A surface that mixes acidic side chains, hydrophobic patches and exposed backbone poses a chemical problem: a binder must cover the greasy parts while making up for the water it strips from the polar ones. The target here, a death-on-curing family toxin from a type II toxin-antitoxin system of Alphaproteobacteria, presented such a surface to a nanobody.

Target sequence: MTRPKWLPEWLVYEVHEDQIAEHGGAAGVRDAGLLDSALARPLNAFAYGVEDIFDLAALYAAGVVKNHPFVDGNKRTGFILSELFLNANGWSLDAADDDVIASVLLLAGGEWDEQNYAAWLRENASRTAA

Starting nanobody: DVQLVESGGGSVQAGGSLRLSCAASGRRVGRFGRAWFRQAPGKEREFVVAILTVFDNTSYADSVKGRFTISVDNAKDTVYLQMNSLKPEDTAVYYCAAGLGWSNNPSGRAYWGLGTQVTVSS

The predicted pose of the binder on its target:
């Protein structure tokens, strides 16, 4: 069947630490409950019948970007989680850096919901060969 | 601070083989995605192969499938590209890249090596 490859929790922390090391800011979890809630969103959606890989990837990004569970780096971390989820499930995200920045800012500012972000992911992704 | 160093380039006749190496050093986090790209003179840089080491996912460009194989030596923090049945069209500077994930067009989200020249003669 087409069960998604989920991001393990340890990977989420590694991504956050990497983004702080590369770009600065304060490391750490600001709210563990909001982090748990953010990471549960794609799994819960799948349990209720959402199987589209782009819809699920968007939930990874939106959960972290909107819940703000880390002290800093939530936008960058959220984006990278959506990209890693796509990578794990057979997709490459081929967007220019400026378009990535714009899309994440729209999501963070509330001008885009998860469905808008998923559509953007879908338009900028291509299948990877096995 | 991630530094990548390619080696193993050179000249071979068509049909020959080469093995490229990409050794990584510095910060270990941020190297879950490893890739090879290449750029021929007058052409844009193109994707060759990538691996997402967390999931052992690999993806090859259609032009190299069946001829090229990526592998990873985690103990040495090194990825290899075994290139068999080489064609003149494979002539290019080969760059390795590393990042948290990978993209066919990673832009400024990846660390890059300086490149190693591969030349395949007819």
């Amino acid at each position: 069947m087409t069960r998604p490859k989920w991001l393990p929790e340890w990977l989420v922390y590694e991504v956050h630490e990497d983004q702080i090391a590369e770009h600065g800011g304060a490391a750490g979890v600001r709210d563990a409950g909001l982090l748990d809630s953010a990471l549960a969103r794609p799994l819960n959606a799948f349990a209720y019948g959402v199987e589209d890989i782009f819809d699920l990837a968007a939930l990874y990004a939106a959960g972290v970007v909107k819940n703000h569970p880390f002290v800093d780096g939530n936008k960058r971390t959220g984006f990278i989680l959506s990209e890693l989820f796509l990578n794990a499930n057979g997709w490459s995200l081929d967007a220019a850096d400026d378009d990535v920045i714009a899309s994440v800012l729209l999501l963070a500012g509330g001008e885009w919901d998860e469905q808008n972000y998923a559509a953007w992911l879908r338009e900028n992704a291509s299948r990877t060969a096995a | 601070d991630v530094q990548l160093v390619e080696s193993g380039g050179g000249s071979v006749q068509a049909g020959g083989s080469l093995r490229l190496s990409c050794a990584a050093s510095g910060r270990r986090v941020g190297r879950f995605g490893r890739a090879w790209f290449r750029q021929a003179p007058g052409k844009e840089r193109e994707f060759v192969v990538a691996i997402l080491t967390v999931f052992d996912n690999t993806s090859y460009a259609d032009s190299v499938k069946g001829r090229f194989t990526i592998s990873v030596d985690n103990a040495k923090d090194t990825v290899y590209l075994q290139m068999n049945s080489l064609k003149p069209e494979d002539t290019a500077v080969y760059y390795c890249a590393a990042g948290l994930g990978w993209s066919n067009n990673p832009s400024g989200r990846a660390y890059w090596g300086l490149g190693t020249q591969v030349t395949v003669s007819s």

All structures and binding outcomes here were predicted by computer, and none was measured. Residues are numbered sequentially along each chain, without an antibody numbering scheme.

At the start, the binder's CDR1 lay along the target helix bearing E14, D18 and E22. CDR2 covered the target's L7, P8 and L11, while CDR3 reached the helix around E83 and the stretch from S92 to D97.

The first round changed G to A at position 33 and A to Y at position 110, and the predicted interface was far better than that of the starting design. Neither position held a steady contact with the target before or after. Elsewhere, binder N105 gained a hydrogen bond to the backbone of target D94, and binder V54 left target L11. These small shifts did not explain so large a gain, though the edits may have helped shape the loops. Both were kept.

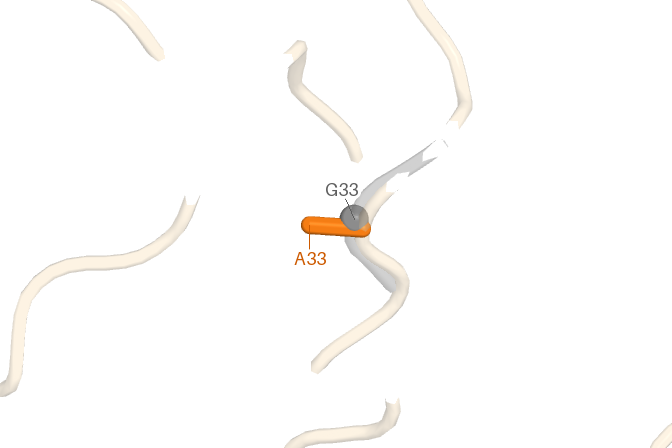
G to A at position 33, with old in gray and new in orange; target residues, blue in close-ups, were too distant to be drawn here. The close-ups each come from a single predicted structure, whose polar contacts are dashed; the text goes by what most predictions agree on, which may be fewer bonds.

With T to Q at position 53 and N to R at position 105, the complex was predicted to be more stable than with the best design so far. Position 53 formed no lasting contact either way. Binder R105 gave up the asparagine's hydrogen bond but lay along target D94, A95 and A96, suggesting that arginine's length can serve for packing. Both edits were carried forward, their separate shares unknown.

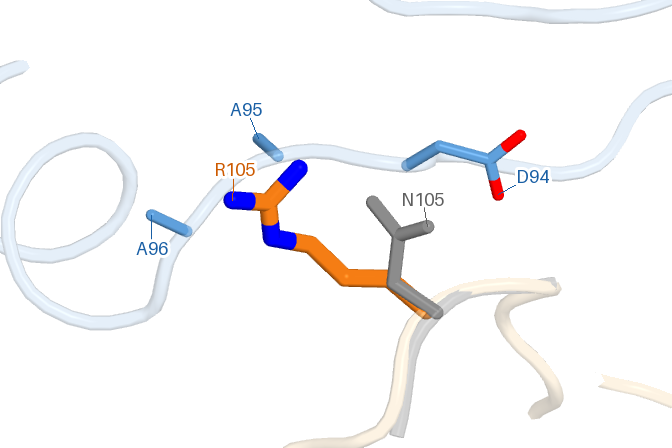
N to R at position 105, beside target D94, A95 and A96.

Next came L to Y at position 52 and N to Q at position 57, which sharply lowered the predicted affinity. Binder L52 had rested on target N87, while N57 had hydrogen-bonded to target K5 and the backbone of N87 and A88. The variant could not be placed reliably, so its contacts were unknown. The larger side chains may not have fitted, and both were dropped.

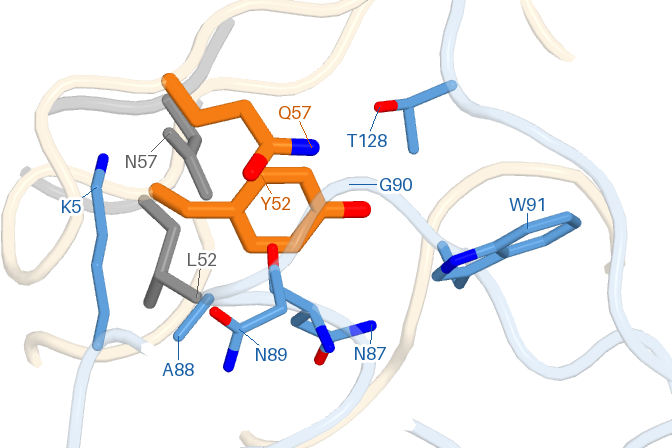
L to Y at position 52 and N to Q at position 57, laid onto the earlier design's pose near target K5, N87 and A88.

The computed outcome of G to A at position 101 was an improvement. The glycine had only grazed target E83, L84 and N87, whereas alanine packed against E83 and L84, and binder L52 also reached L84. The added methyl group probably filled a small gap against the helix. This edit was kept.

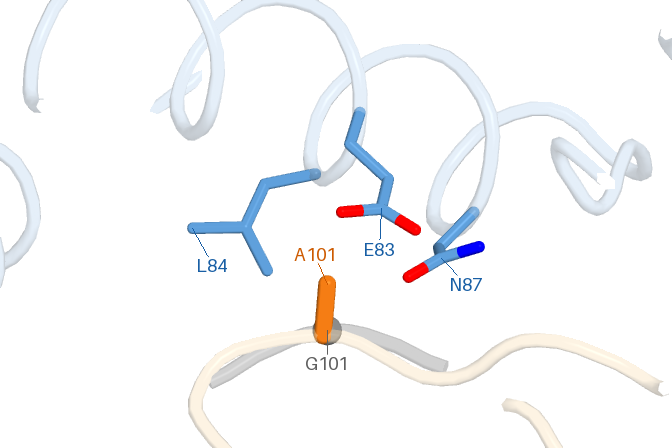
G to A at position 101, facing target E83, L84 and N87.

For V to I at position 29 with W to P at position 102, the modelled interface was worse than that of the best design so far. Binder I29 lost valine's packing on target E14 and D18. Proline still touched target N87 but lost S92, T128 and the backbone hydrogen bond to N87, consistent with its lack of an amide hydrogen. Either edit could have been responsible, and neither was retained.

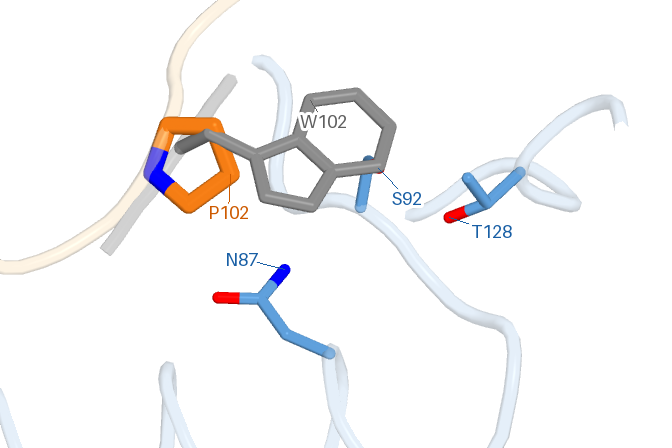
W to P at position 102, with target N87, S92 and T128.

Once the binder acquired G to Y at position 108, the complex was expected to be less stable. Tyrosine packed on target E83 and hydrogen-bonded to it, but glycine's backbone bond to target D97 vanished, as did one from binder N104 to target D94. Making room for the ring seemed to disturb the loop, so glycine stayed.

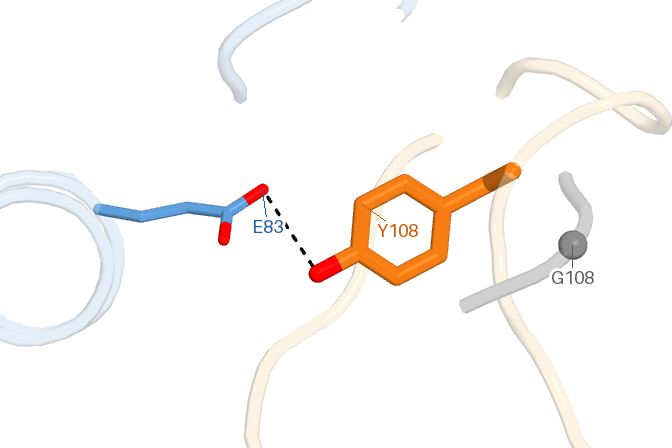
G to Y at position 108 near target E83, with the old binder laid onto the new pose.

The edit S to K at position 107 left the predicted affinity about the same. Serine had brushed target D97, and lysine formed a salt bridge with target E83. The cost of desolvating and ordering a flexible charged side chain may have cancelled the attraction. The edit was not adopted.

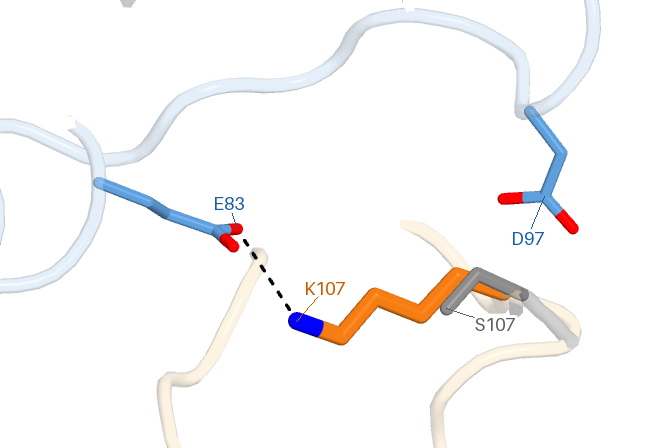
S to K at position 107, with target E83 and D97.

The predicted result of R to N at position 105 with R to Y at position 109 was a large loss. Binder R109 had packed on target F79 and formed salt bridges with E83 and D97, and tyrosine replaced none of this. Binder N105 hydrogen-bonded to target D94 but did not reach A95 or A96, and binder S103 lost its bonds to target L93 and D94. Both arginines stayed.

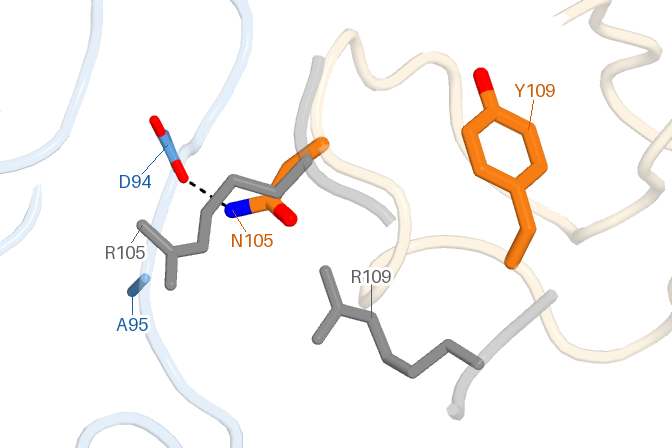
R to N at position 105 and R to Y at position 109, with target D94 and A95 and the old binder laid onto the new pose.

With R to D at position 109 alone, the computed interface was worse than that of the best design so far. Aspartate held none of arginine's contacts with target F79, E83 and D97. A short, negative side chain presumably could neither span this acidic site nor complement its charge, and the edit was discarded.

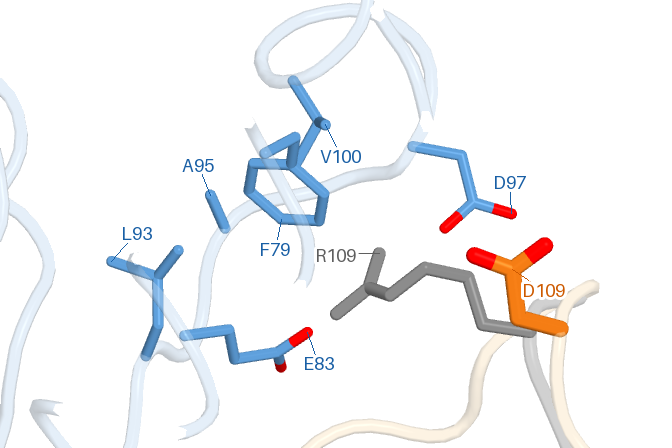
R to D at position 109, among target F79, E83 and D97.

Given G to S at position 30 and W to F at position 102, the modelled complex was about as stable as before. Position 30 lost only a glancing touch on target D18. Phenylalanine preserved the backbone bond to target N87 and the packing on N87, S92 and T128, suggesting that a smaller ring sufficed. The best design so far remained unchanged.

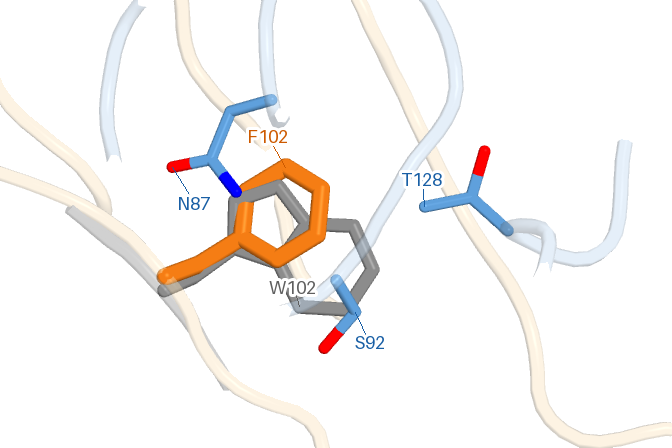
W to F at position 102, against target N87, S92 and T128.

A round combining R to T at position 31 with N to R at position 104 raised the predicted affinity. Where binder R31 had found no steady partner, threonine packed on target W10 and hydrogen-bonded to E14, a pairing suited to its methyl and hydroxyl groups. Binder R104 kept its backbone bond and packing with target D94 but lost asparagine's side-chain bonds. Binder R27 also let go of target A21 and E22. Both edits were carried forward, though neither could be credited alone.

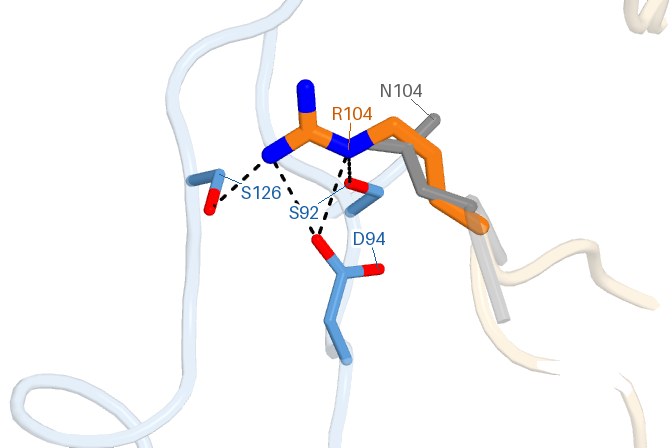
N to R at position 104, near target S92, D94 and S126.

For R to S at position 104 with S to R at position 107, the computed outcome was a loss. Binder S104 hydrogen-bonded to target S92 and D94, and R107 formed a salt bridge with target E83. Packing was lost between binder T31 and target W10, and between binder Y111 and target E22. With gains as well as losses, the contacts did not clearly explain the result. The pair was dropped.

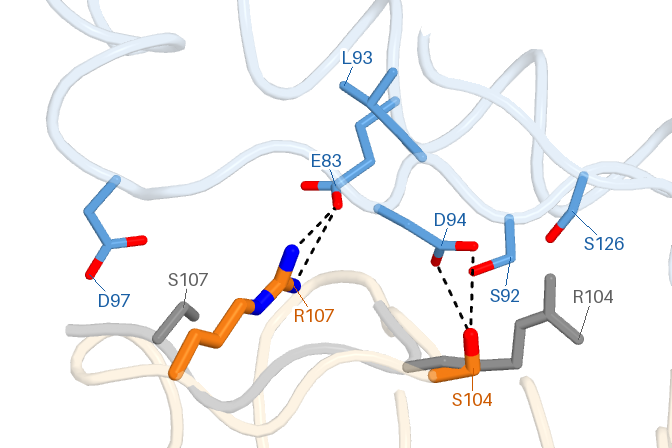
R to S at position 104 and S to R at position 107, with target E83, S92, D94 and D97.

After F to G at position 55, the predicted interface was worse than that of the best design so far. The ring had covered target L7, P8, L11 and A88, whereas glycine scarcely reached K5. Uncovering that hydrophobic patch was the likely cost, and phenylalanine stayed.

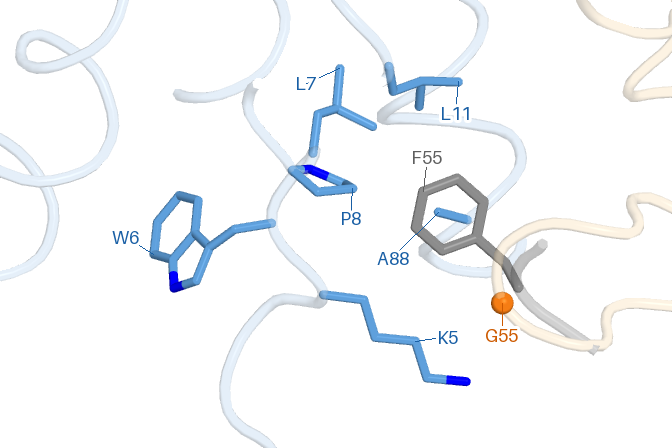
F to G at position 55, by target K5, L7, P8, L11 and A88.

With G to A at position 108, the complex was expected to be about as stable as before. Unlike tyrosine, alanine preserved the backbone hydrogen bond to target D97, so the position appeared to tolerate a small side chain. The edit was not taken up.

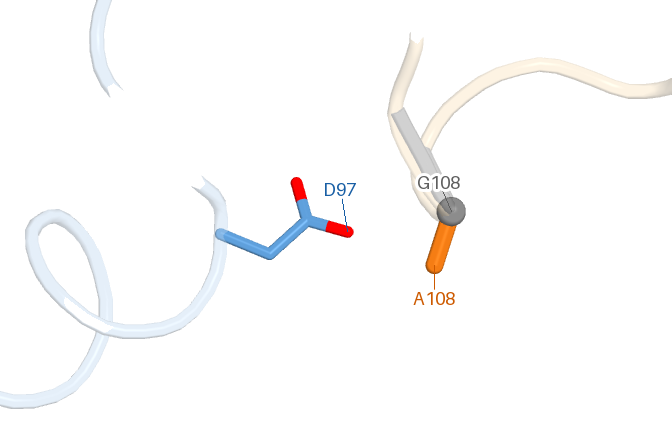
G to A at position 108, next to target D97.

Pairing S to N at position 103 with S to V at position 107 greatly lowered the predicted affinity. Binder N103 kept a hydrogen bond to the backbone of target L93 but lost the one to D94, while V107 packed on target D97. One lost bond hardly explained the size of the drop, although a branched hydrophobic group beside a carboxylate may have added to it. Both serines stayed.

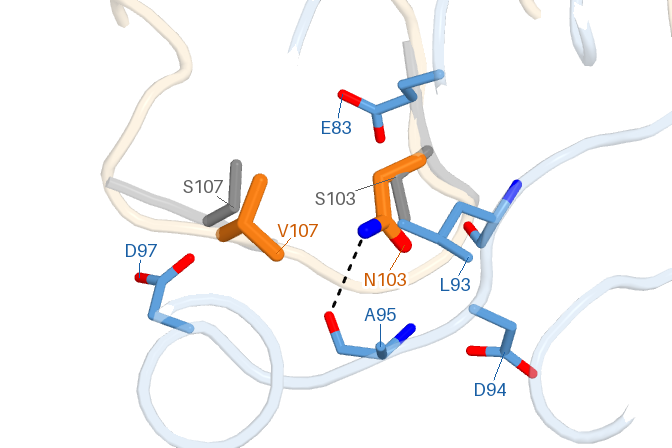
S to N at position 103 and S to V at position 107, with target L93, D94 and D97.

The modelled effect of T to A at position 31 with S to N at position 103 was a loss. Alanine gave up threonine's contacts with target W10 and E14. Asparagine traded serine's bonds to target L93 and D94 for packing on L93 and a bond to the A95 backbone, and binder R104 lost its backbone bond to target D94. Either change could have mattered, and neither was kept.

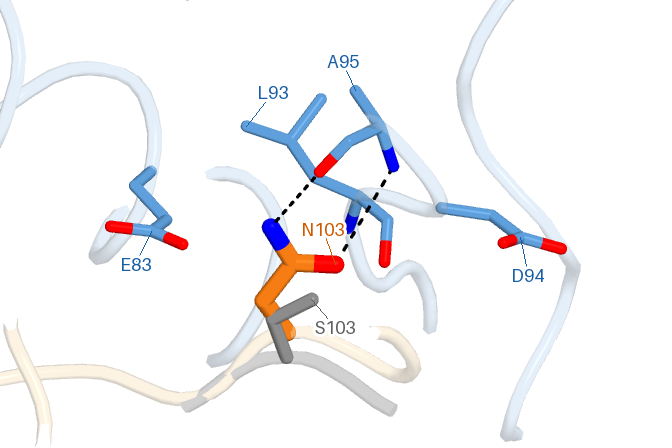
S to N at position 103, near target L93, D94 and A95.

For F to R at position 55 with S to D at position 107, the computed interface was far worse than that of the best design so far. Arginine touched target K5 and A88 and bonded to the W6 backbone, but abandoned L7, P8 and L11. Aspartate sat near target D97, where like charges may have repelled, and binder G108 lost its bond to that residue. Both edits were discarded.

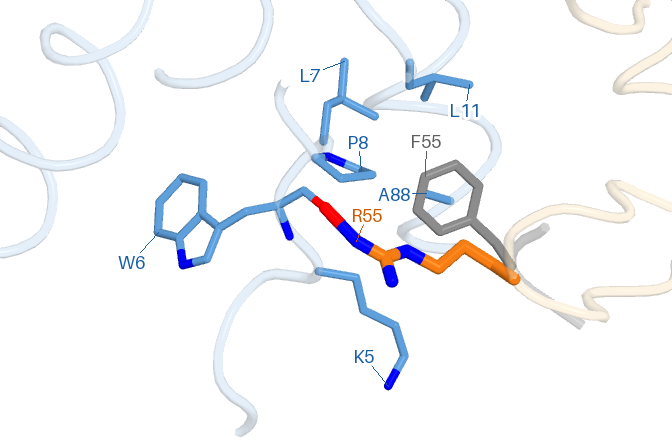
F to R at position 55, with target K5, W6, L7, P8, L11 and A88.

With F to W at position 55 and L to Y at position 100, the complex was predicted to be less stable. Tryptophan retained phenylalanine's partners and added target K5. Tyrosine kept target D18 and I80, but exchanged hydrophobic V15 for packing and a hydrogen bond with Q19, while binder T31 slipped off target W10. The larger rings may have fitted less comfortably, though the contacts did not settle this. The pair was dropped.

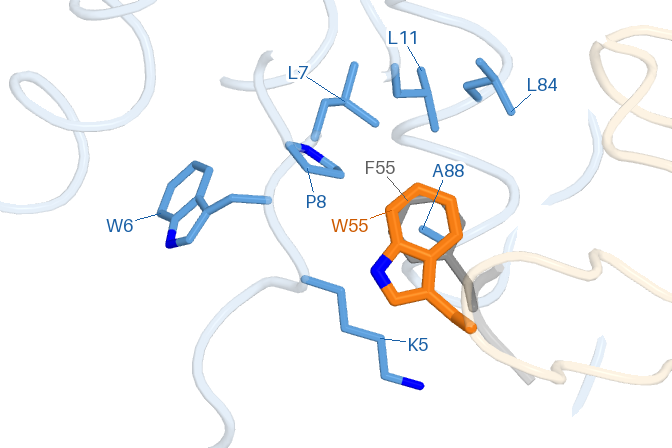
F to W at position 55, against target K5, L7, P8, L11 and A88.

The best design overall came from the eleventh round and carried the new residues T31, A33, Q53, A101, R104, R105 and Y110. It was predicted to bind far better than the starting nanobody, and its interface was modelled with confidence.

Final nanobody: DVQLVESGGGSVQAGGSLRLSCAASGRRVGTFARAWFRQAPGKEREFVVAILQVFDNTSYADSVKGRFTISVDNAKDTVYLQMNSLKPEDTAVYYCAAGLAWSRRPSGRYYWGLGTQVTVSS

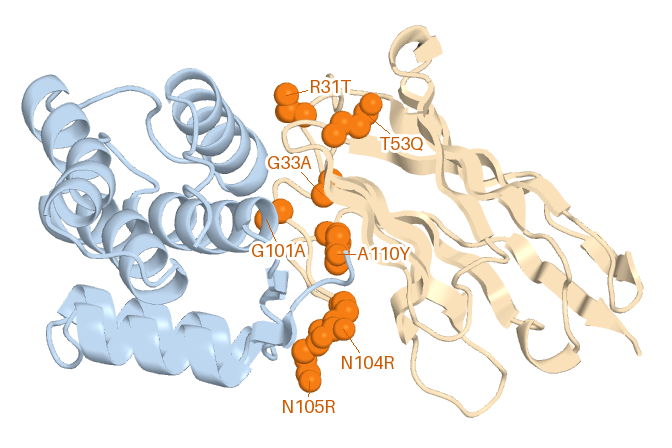
The whole final complex, with the target in pale blue, the binder in pale orange and side chains that differ from the start as orange spheres.

Taken together, the predictions favored a binder with phenylalanine at 55 over the target's L7, P8, L11 and A88, alanine at 101 against its E83 and L84, and arginine at 109 bridging its E83 and D97. They also favored glycine or alanine at 108, preserving the backbone bond to target D97. Single edits supported each of these choices.

Paired edits pointed less directly to threonine at 31 for target W10 and E14, an aromatic ring at 102 for target N87, S92 and T128, serine at 103 for target L93 and D94, and arginines at 104 and 105 along the target's D94 loop. They also favored keeping binder L52, N57 and L100, and including A33 with Y110, although neither steadily touched the target.

The changes to avoid, by these predictions, were removing the ring at 55, reversing the charge at 109 and placing a bulky residue at 108, and probably also proline at 102 and asparagine at 103. An added salt bridge from position 107 brought no predicted benefit, so a new contact was not in itself a sign of a better design.